# Reshaping a nanobody against a PRC-barrel protein

The starting design is a nanobody modelled against a PRC-barrel domain-containing protein from Rubrobacter xylanophilus, with its CDR2 loop lying along the target's surface. Every structure and outcome here is computed rather than measured, so even a believable effect on binding remains a prediction.

Target sequence: MEEANHRPDNPYTEWEGYEVLDAAGEPLGRVERTVYDAPSGVLKYLCVGGRAVPAEGLDAEPDRRRVLLPHPAEKVRSAPPLEERPDGDFDRRVRRHYGLERPR

Starting nanobody: QVQLQESGGGLVQAGGSLRLSCTTSGLRSSPAVLSWFRQAPGEEREFVGAILWSSGSTDYADSVKGRFTISRDNAKNTFYLQMNSLKTEDTAVYYCAARSFSSSSSAGGEIYWGQGTQVTVSS

A model of the two together, with the target as the first chain:
């Protein structure tokens, strides 16, 4: 949802510039953008290297200004580019790429 | 001193299973990432999978996804690699690794490696 990217009420804009570490603990890049869904209060995505990264399953360390991902760098680099106005079809593609669609 | 010790390797027929263990000692703080790597003869060490400390979230290399599972037992300072449906191409020395950020000023932290355990899958 684009509505959250530049709004004062998106608390995750603070994360822009955080260092992102991959599954090996190696630097992958920085958070370029956050996508926050205000109606649900859920952080949906980070943008790293222009690519969408789901917020599900990450470890955030705000006191160290970094985010850790369980994903290897190559998975992130091959992910769908983050769209300017992500929709439900985009969300489904991203979640499929990261293996997060399974019902539980 | 920080030590990581793998165990559970051995010889197994294709289609079989093994469970590897990695016991950690001497870490001054909880590791941020726990990972498994492997290295076949004449090849570079490759990523197998990882588990994050706080969330418990996991991911795996495509070549092992659906067959290998990482888990941990924090009370025993041990994490595991359950390997199912083994193939001959899984033959390698398997290493566990822990990434720890014991210094508040260290951006990269330190990575610690085990000595490795041999897994051999025969056809």
């Amino acid at each position: 949802m684009e509505e959250a990217n530049h709004r004062p009420d998106n608390p995750y804009t603070e994360w822009e510039g955080y260092e992102v570490l991959d599954a090996a603990g190696e630097p992958l890049g920085r958070v370029e953008r956050t996508v926050y869904d205000a109606p649900s209060g859920v952080l949906k995505y980070l943008c790293v290297g222009g690519r969408a990264v789901p917020a599900e399953g990450l470890d955030a360390e705000p006191d160290r200004r970094r985010v850790l991902l369980p994903h290897p760098a190559e998975k992130v680099r091959s992910a769908p580019p983050l769209e300017e106005r992500p929709d439900g079809d985009f969300d489904r593609r991203v979640r499929r790429h990261y293996g997060l669609e399974r019902p539980r | 001193q920080v030590q990581l010790q793998e165990s559970g390797g051995g010889l197994v027929q294709a289609g079989g299973s093994l469970r590897l263990s990695c016991t950690t000692s001497g870490l001054r703080s909880s590791p941020a990432v726990l990972s498994w790597f492997r290295q076949a003869p004449g090849e570079e060490r490759e990523f197998v999978g990882a588990i994050l400390w706080s969330s418990g979230s996991t991911d795996y290399a495509d070549s092992v996804k659906g067959r290998f599972t990482i888990s941990r037992d924090n009370a025993k300072n041990t994490f595991y690699l359950q390997m199912n449906s083994l193939k001959t191409e899984d033959t390698a020395v398997y290493y566990c690794a822990a990434r720890s950020f014991s210094s508040s000023s260290s951006a990269g932290g330190e990575i610690y490696w085990g000595q490795g355990t041999q897994v051999t899958v025969s056809s």

Numbering runs sequentially along each chain, without an antibody scheme. In CDR2, Leu52 rests on the target's Leu58, Asp59 and Leu68 to Pro70, while Ser54, Ser55 and Ser57 supply hydrogen bonds. The nanobody's own Asp59 hydrogen-bonds to target His71 and forms a salt bridge with Lys75. Framework residues Phe37 and Phe47 cover target Ala24 and Ala23, and CDR3 reaches the target through Arg99 and Phe101.

Each mutant is built from, and compared with, the best design so far, called the baseline.

## Arginine at 55

What happens with arginine in place of the nanobody's Ser55? The mutant scores far below the baseline. This CDR2 serine hydrogen-bonds to target Asp59 and the backbone of Gly57. Arginine could in principle pair with the aspartate, but no reliable pose emerges, suggesting that the spot suits a short polar side chain.

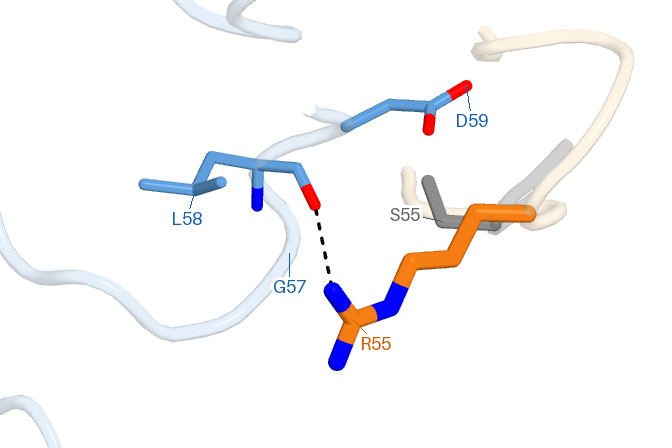
Arginine in place of Ser55 near target Gly57, Leu58 and Asp59, with the old side chain gray, the new one orange and target residues blue. These views use one predicted model apiece and draw its polar contacts as dashes; some don't hold up in repeat predictions, and the text doesn't count them.

## Methionine at 99, tryptophan at 101

How does CDR3 respond to methionine in place of Arg99 and tryptophan in place of Phe101? The pair ranks much lower. Arg99 lies against target Gly25 and forms a salt bridge with Glu26, while Phe101 touches Leu21 and Arg66. The mutant's placement is uncertain, and either the lost charge or the larger ring could be responsible.

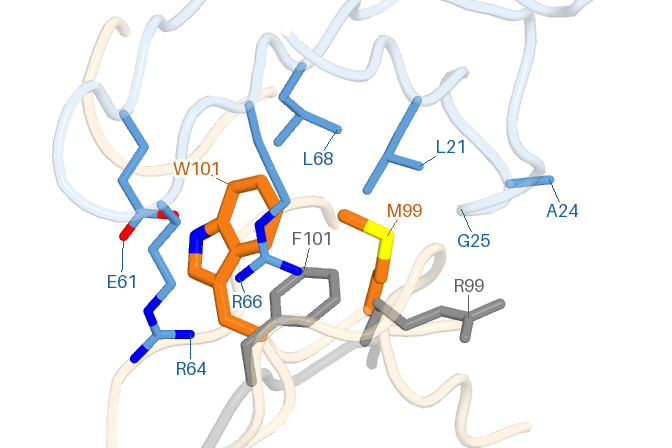
Methionine at 99 and tryptophan at 101, with target residues including Leu21, Gly25 and Arg66.

## Proline at 99, isoleucine at 103

What about proline in place of Arg99, with isoleucine in place of Ser103? This mutant also scores far lower, and has no dependable pose. Proline gives up the salt bridge to target Glu26 and restricts the CDR3 backbone. Ser103 has no lasting target contact, but that does not rule out a cost from changing it.

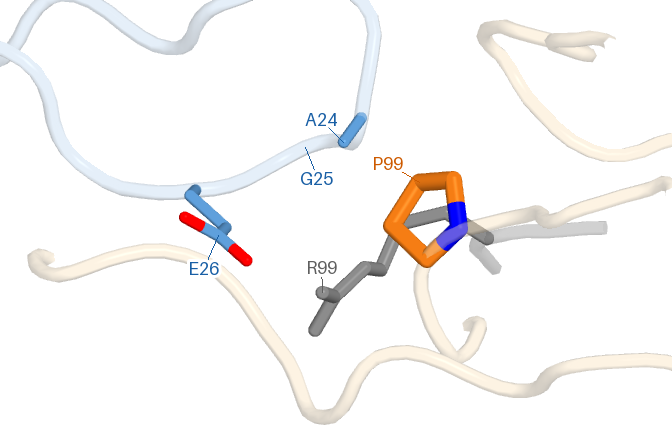
Proline at 99 beside target Ala24, Gly25 and Glu26.

## Aspartate at 57, glutamate at 101

Where does the nanobody land with aspartate in place of Ser57 and glutamate in place of Phe101? It ranks lower. Ser57 hydrogen-bonds to the backbone of target Gly57 and touches Pro70. Glutamate might seem suited to target Arg66, which Phe101 touches, but the pose is too uncertain to show a pairing or single out either replacement.

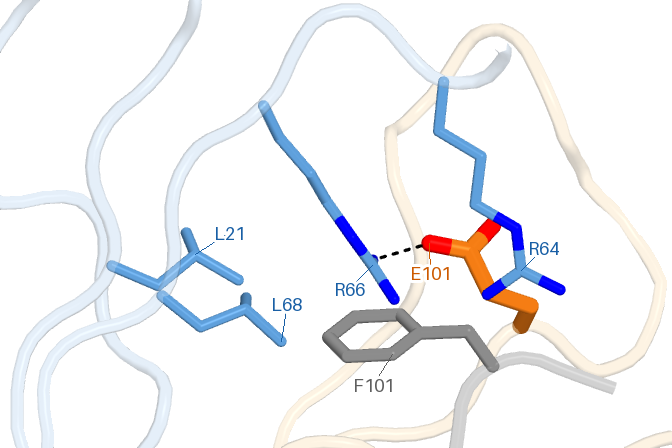
Glutamate at 101 with target Leu21, Arg64, Arg66 and Leu68.

## Asparagine at 52

What does asparagine in place of Leu52 do? The score falls far below the baseline's. Leucine nestles among the target's Leu58, Leu68, Leu69 and Pro70, a largely nonpolar patch. Asparagine is similar in size, but its amide would probably shed water there without finding good partners, and the mutant has no convincing pose.

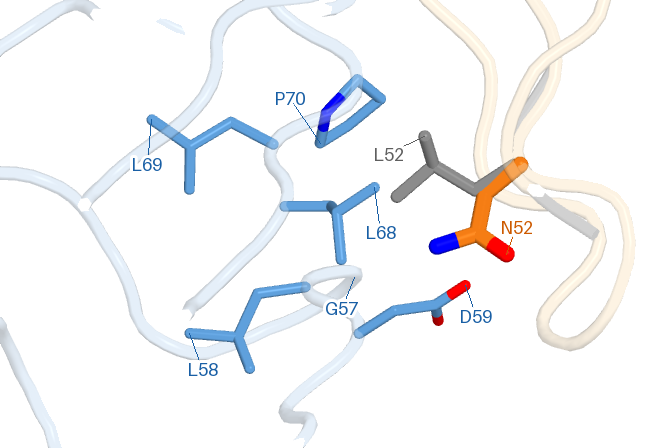
Asparagine at 52, laid onto the baseline pose, near target Leu58, Leu68, Leu69 and Pro70.

## Histidine at 55

How does histidine in place of Ser55 compare? It ranks far lower, with no settled position on the target. Histidine can donate and accept hydrogen bonds, but its ring probably cannot reproduce serine's close approach to target Gly57 and Asp59.

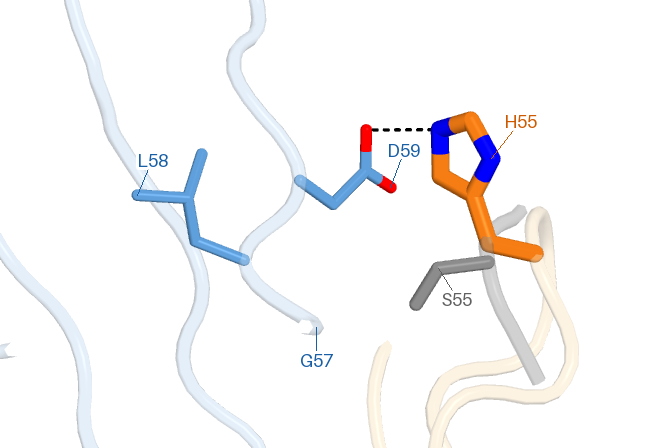
Histidine at 55 beside target Gly57, Leu58 and Asp59.

## Arginine at 52

What follows from arginine in place of Leu52? The mutant scores far below the baseline and cannot be placed with confidence. Although target Asp59 borders this site, most of leucine's neighbours are nonpolar, and a long, charged side chain likely fits poorly among them.

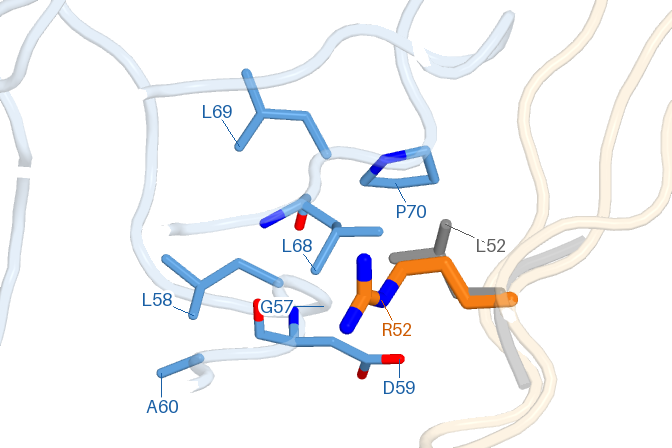
Arginine at 52, laid onto the baseline pose, near target Leu58, Asp59, Leu68 and Pro70.

## Lysine at 57, asparagine at 59

How does CDR2 fare with lysine in place of Ser57 and asparagine in place of the nanobody's Asp59? It ranks much lower, without a trustworthy pose. Lysine removes the small hydroxyl beside target Gly57, and asparagine lacks the charge that pairs with target Lys75. Either loss could matter. With nothing carried forward yet, the starting design remains the baseline.

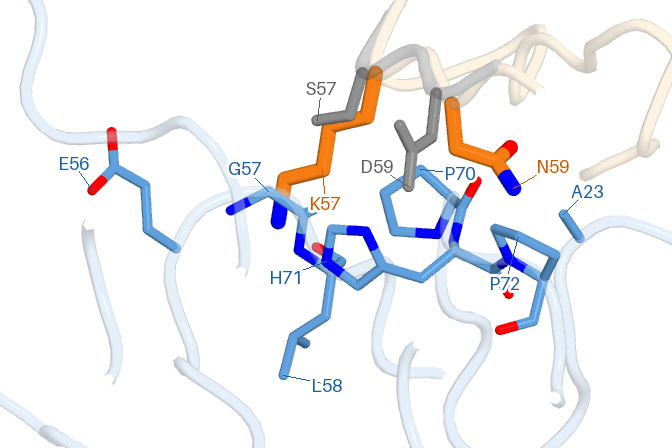
Lysine at 57 and asparagine at 59, laid onto the baseline pose, near target Gly57, Pro70, His71 and Pro72.

## Isoleucine at 33

What comes of isoleucine in place of Val33, in CDR1? This mutant scores far above the baseline. Valine touches target Leu68, whereas isoleucine, one carbon larger, keeps that contact and also reaches Ala23. Filling this nonpolar gap plausibly explains the gain, even though the nanobody's Ser55 loses its hydrogen bond to target Gly57. The Ile33 design becomes the baseline.

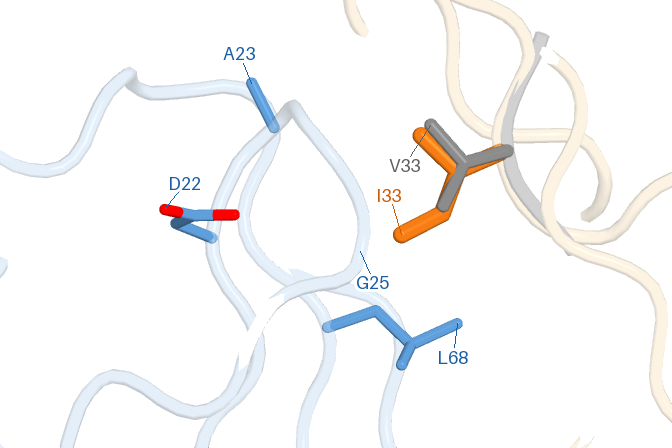
Isoleucine at 33 with target Asp22, Ala23, Gly25 and Leu68.

## Asparagine at 55, tyrosine at 57

What is the effect of asparagine in place of Ser55 and tyrosine in place of Ser57? The pair ranks far below the new baseline, and its pose is unreliable. The serines hydrogen-bond to target Asp59 and Gly57, respectively. Both replacements are larger and may crowd this close approach, though their effects cannot be separated.

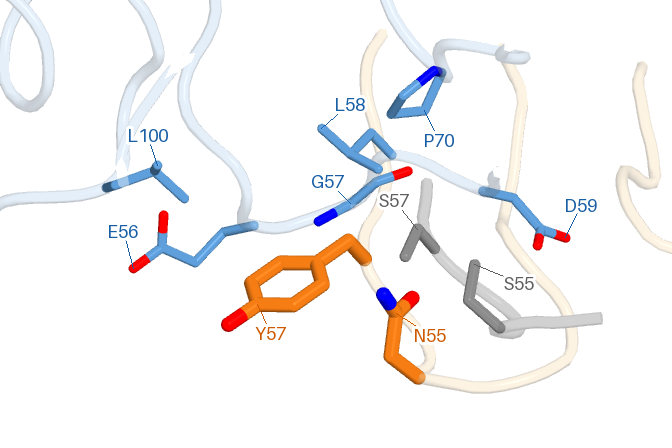
Asparagine at 55 and tyrosine at 57 near target Glu56, Gly57, Asp59 and Pro70.

## Threonine at 102

Which way does threonine in place of Ser102 move the design? It scores lower. This CDR3 serine makes no steady contact, and threonine only grazes target Arg64. The contacts do not explain the decline, although branching near the backbone could alter the loop's preferred shape.

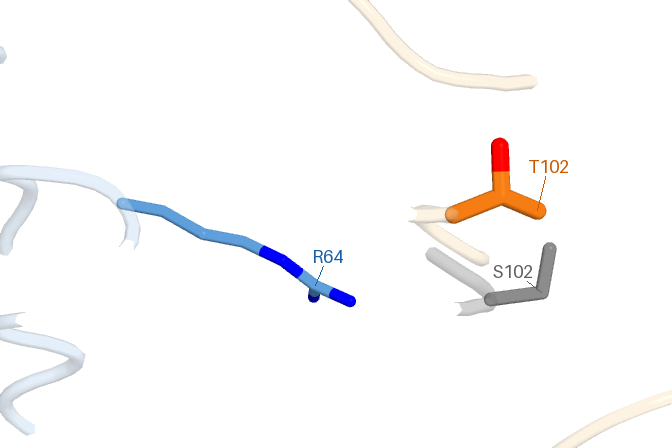
Threonine at 102 with target Arg64.

## Tryptophan at 103

And tryptophan in place of the neighbouring Ser103? That mutant ranks far lower. Serine brushes target Arg64 in this baseline, while tryptophan finds no lasting partner. So faint a contact hardly accounts for the drop, and the bulky ring may instead disturb CDR3.

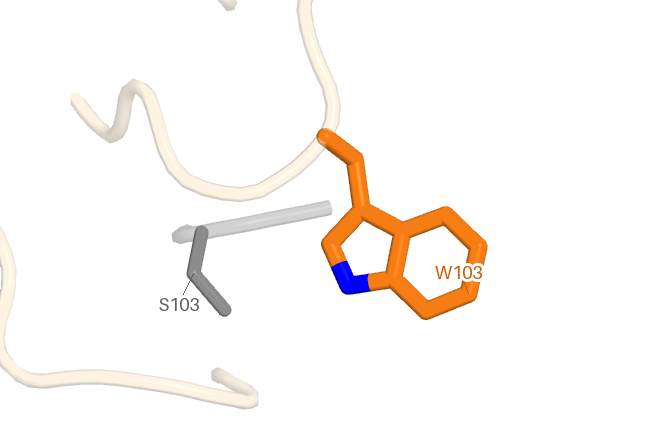
Tryptophan at 103, with the old binder laid onto the new pose and no target residue near enough to draw.

## Alanine at 52, glutamine at 99

What results from alanine in place of Leu52 and glutamine in place of Arg99? The score is much lower and the pose uncertain. Alanine is too short to span leucine's patch on the target. Glutamine cannot keep the salt bridge to target Glu26, and may also miss the hydrogen bond that Arg99 now makes to the Gly25 backbone. Both replacements could contribute.

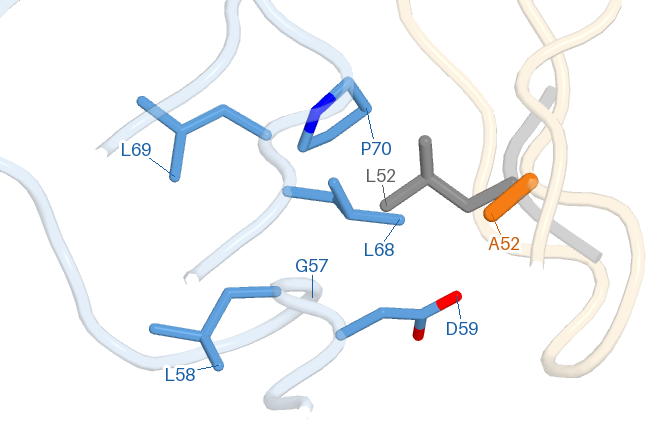
Alanine at 52, laid onto the baseline pose, near target Leu58, Leu68, Leu69 and Pro70.

## Isoleucine at 52

How does the nanobody respond to isoleucine in place of Leu52? It scores far below the baseline, again with no secure pose. The two residues share size and nonpolar character, but isoleucine branches closer to the backbone. The patch around target Leu58 and Leu68 therefore appears to select for leucine's shape as well as its chemistry.

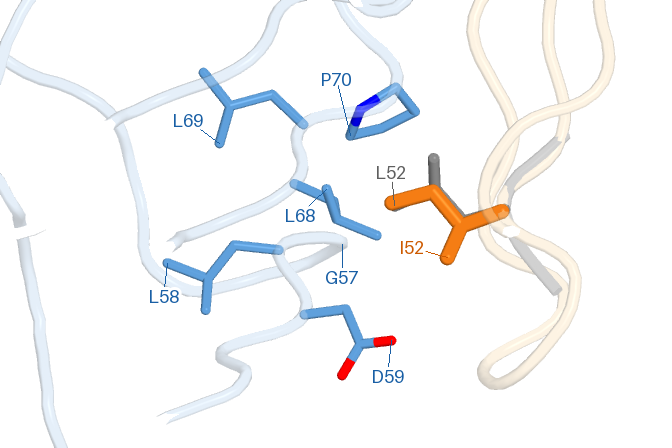
Isoleucine at 52 near target Leu58, Asp59, Leu68 and Pro70.

## Lysines at 53 and 101

What happens with lysine in place of both Trp53 and Phe101? The mutant ranks higher and becomes the baseline. In CDR2, Lys53 only skims target Asp59, as tryptophan does. In CDR3, Lys101 gives up the packing on target Leu21 and Arg66 and sits near Arg64, a like charge that would ordinarily repel it. The nanobody's Ser55 regains its hydrogen bond to target Gly57, but the contacts offer no clear explanation, and neither lysine can be credited alone.

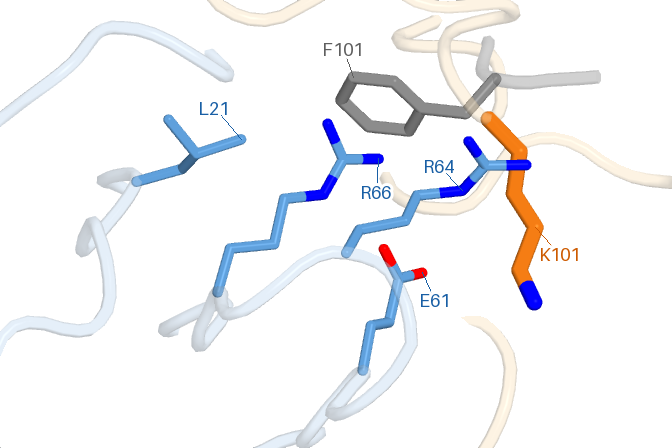
Lysine at 101 with target Leu21, Glu61, Arg64 and Arg66.

## Alanine at 99, phenylalanine at 111

Where do alanine in place of Arg99 and phenylalanine in place of Ile111 leave the design? They rank far lower, with no reliable pose. Arg99 here lies against target Leu21 and Gly25 and hydrogen-bonds to the Gly25 backbone, beyond the reach of alanine's side chain. Ile111, also in CDR3, touches target Glu26, where a ring might be too bulky. Either change could explain the fall.

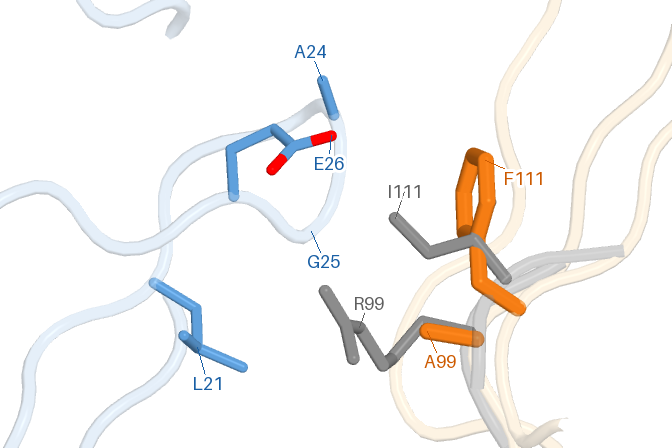
Alanine at 99 and phenylalanine at 111, laid onto the baseline pose, near target Leu21, Ala24, Gly25 and Glu26.

## Threonine at 111

What does threonine in place of Ile111 bring? It scores above the baseline and is kept. Isoleucine rests against the charged target Glu26, whereas threonine hydrogen-bonds to the backbone of Ala24. A small polar residue seems better matched to this target loop. The gain comes even as Ser55 loses its bond to target Gly57 and Ser57 stops touching target Pro70.

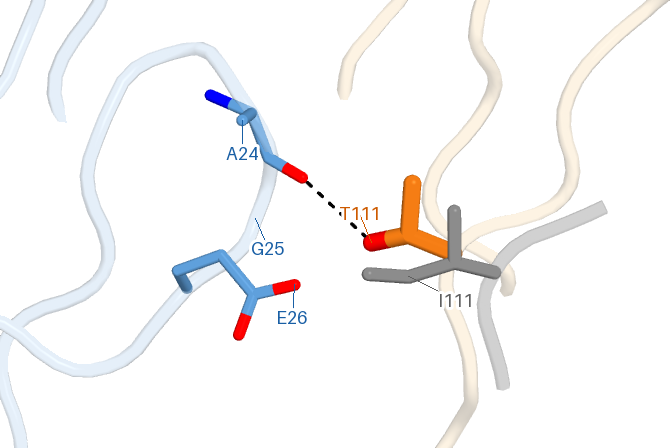
Threonine at 111 beside target Ala24, Gly25 and Glu26.

## What this target favors

The best design carries Ile33, Lys53, Lys101 and Thr111. It ranks far above the start, and its interface is predicted with confidence.

Final nanobody: QVQLQESGGGLVQAGGSLRLSCTTSGLRSSPAILSWFRQAPGEEREFVGAILKSSGSTDYADSVKGRFTISRDNAKNTFYLQMNSLKTEDTAVYYCAARSKSSSSSAGGETYWGQGTQVTVSS

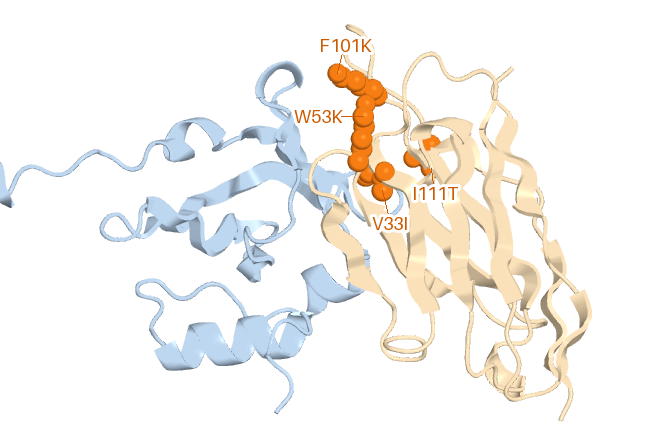
The final complex, with the target pale blue, the nanobody pale orange and side chains that differ from the start as orange spheres.

The predictions favor a closely fitted nonpolar centre: leucine at nanobody position 52 against target Leu58 and Leu68 to Pro70, and isoleucine at 33 spanning target Ala23 and Leu68. The nanobody's Phe37, Phe47 and Ala50, all untested, extend that surface.

Around it, they favor small hydrogen-bonding residues, with serines at 55 and 57 facing target Asp59 and Gly57, and threonine at 111 meeting the backbone of target Ala24. The nanobody's Asp59 holds target His71 and Lys75, while Arg99 finishes on target Leu21 and Gly25, without its original salt bridge. Both look worth keeping, though they and Ser57 are only ever replaced alongside another residue. The lysines at 53 and 101 are likewise supported only as a pair.

The predictions argue against replacing Leu52, even with its isomer, against enlarging Ser55, and against adding bulk at 102 or 103, where little target contact does not mean freedom to change.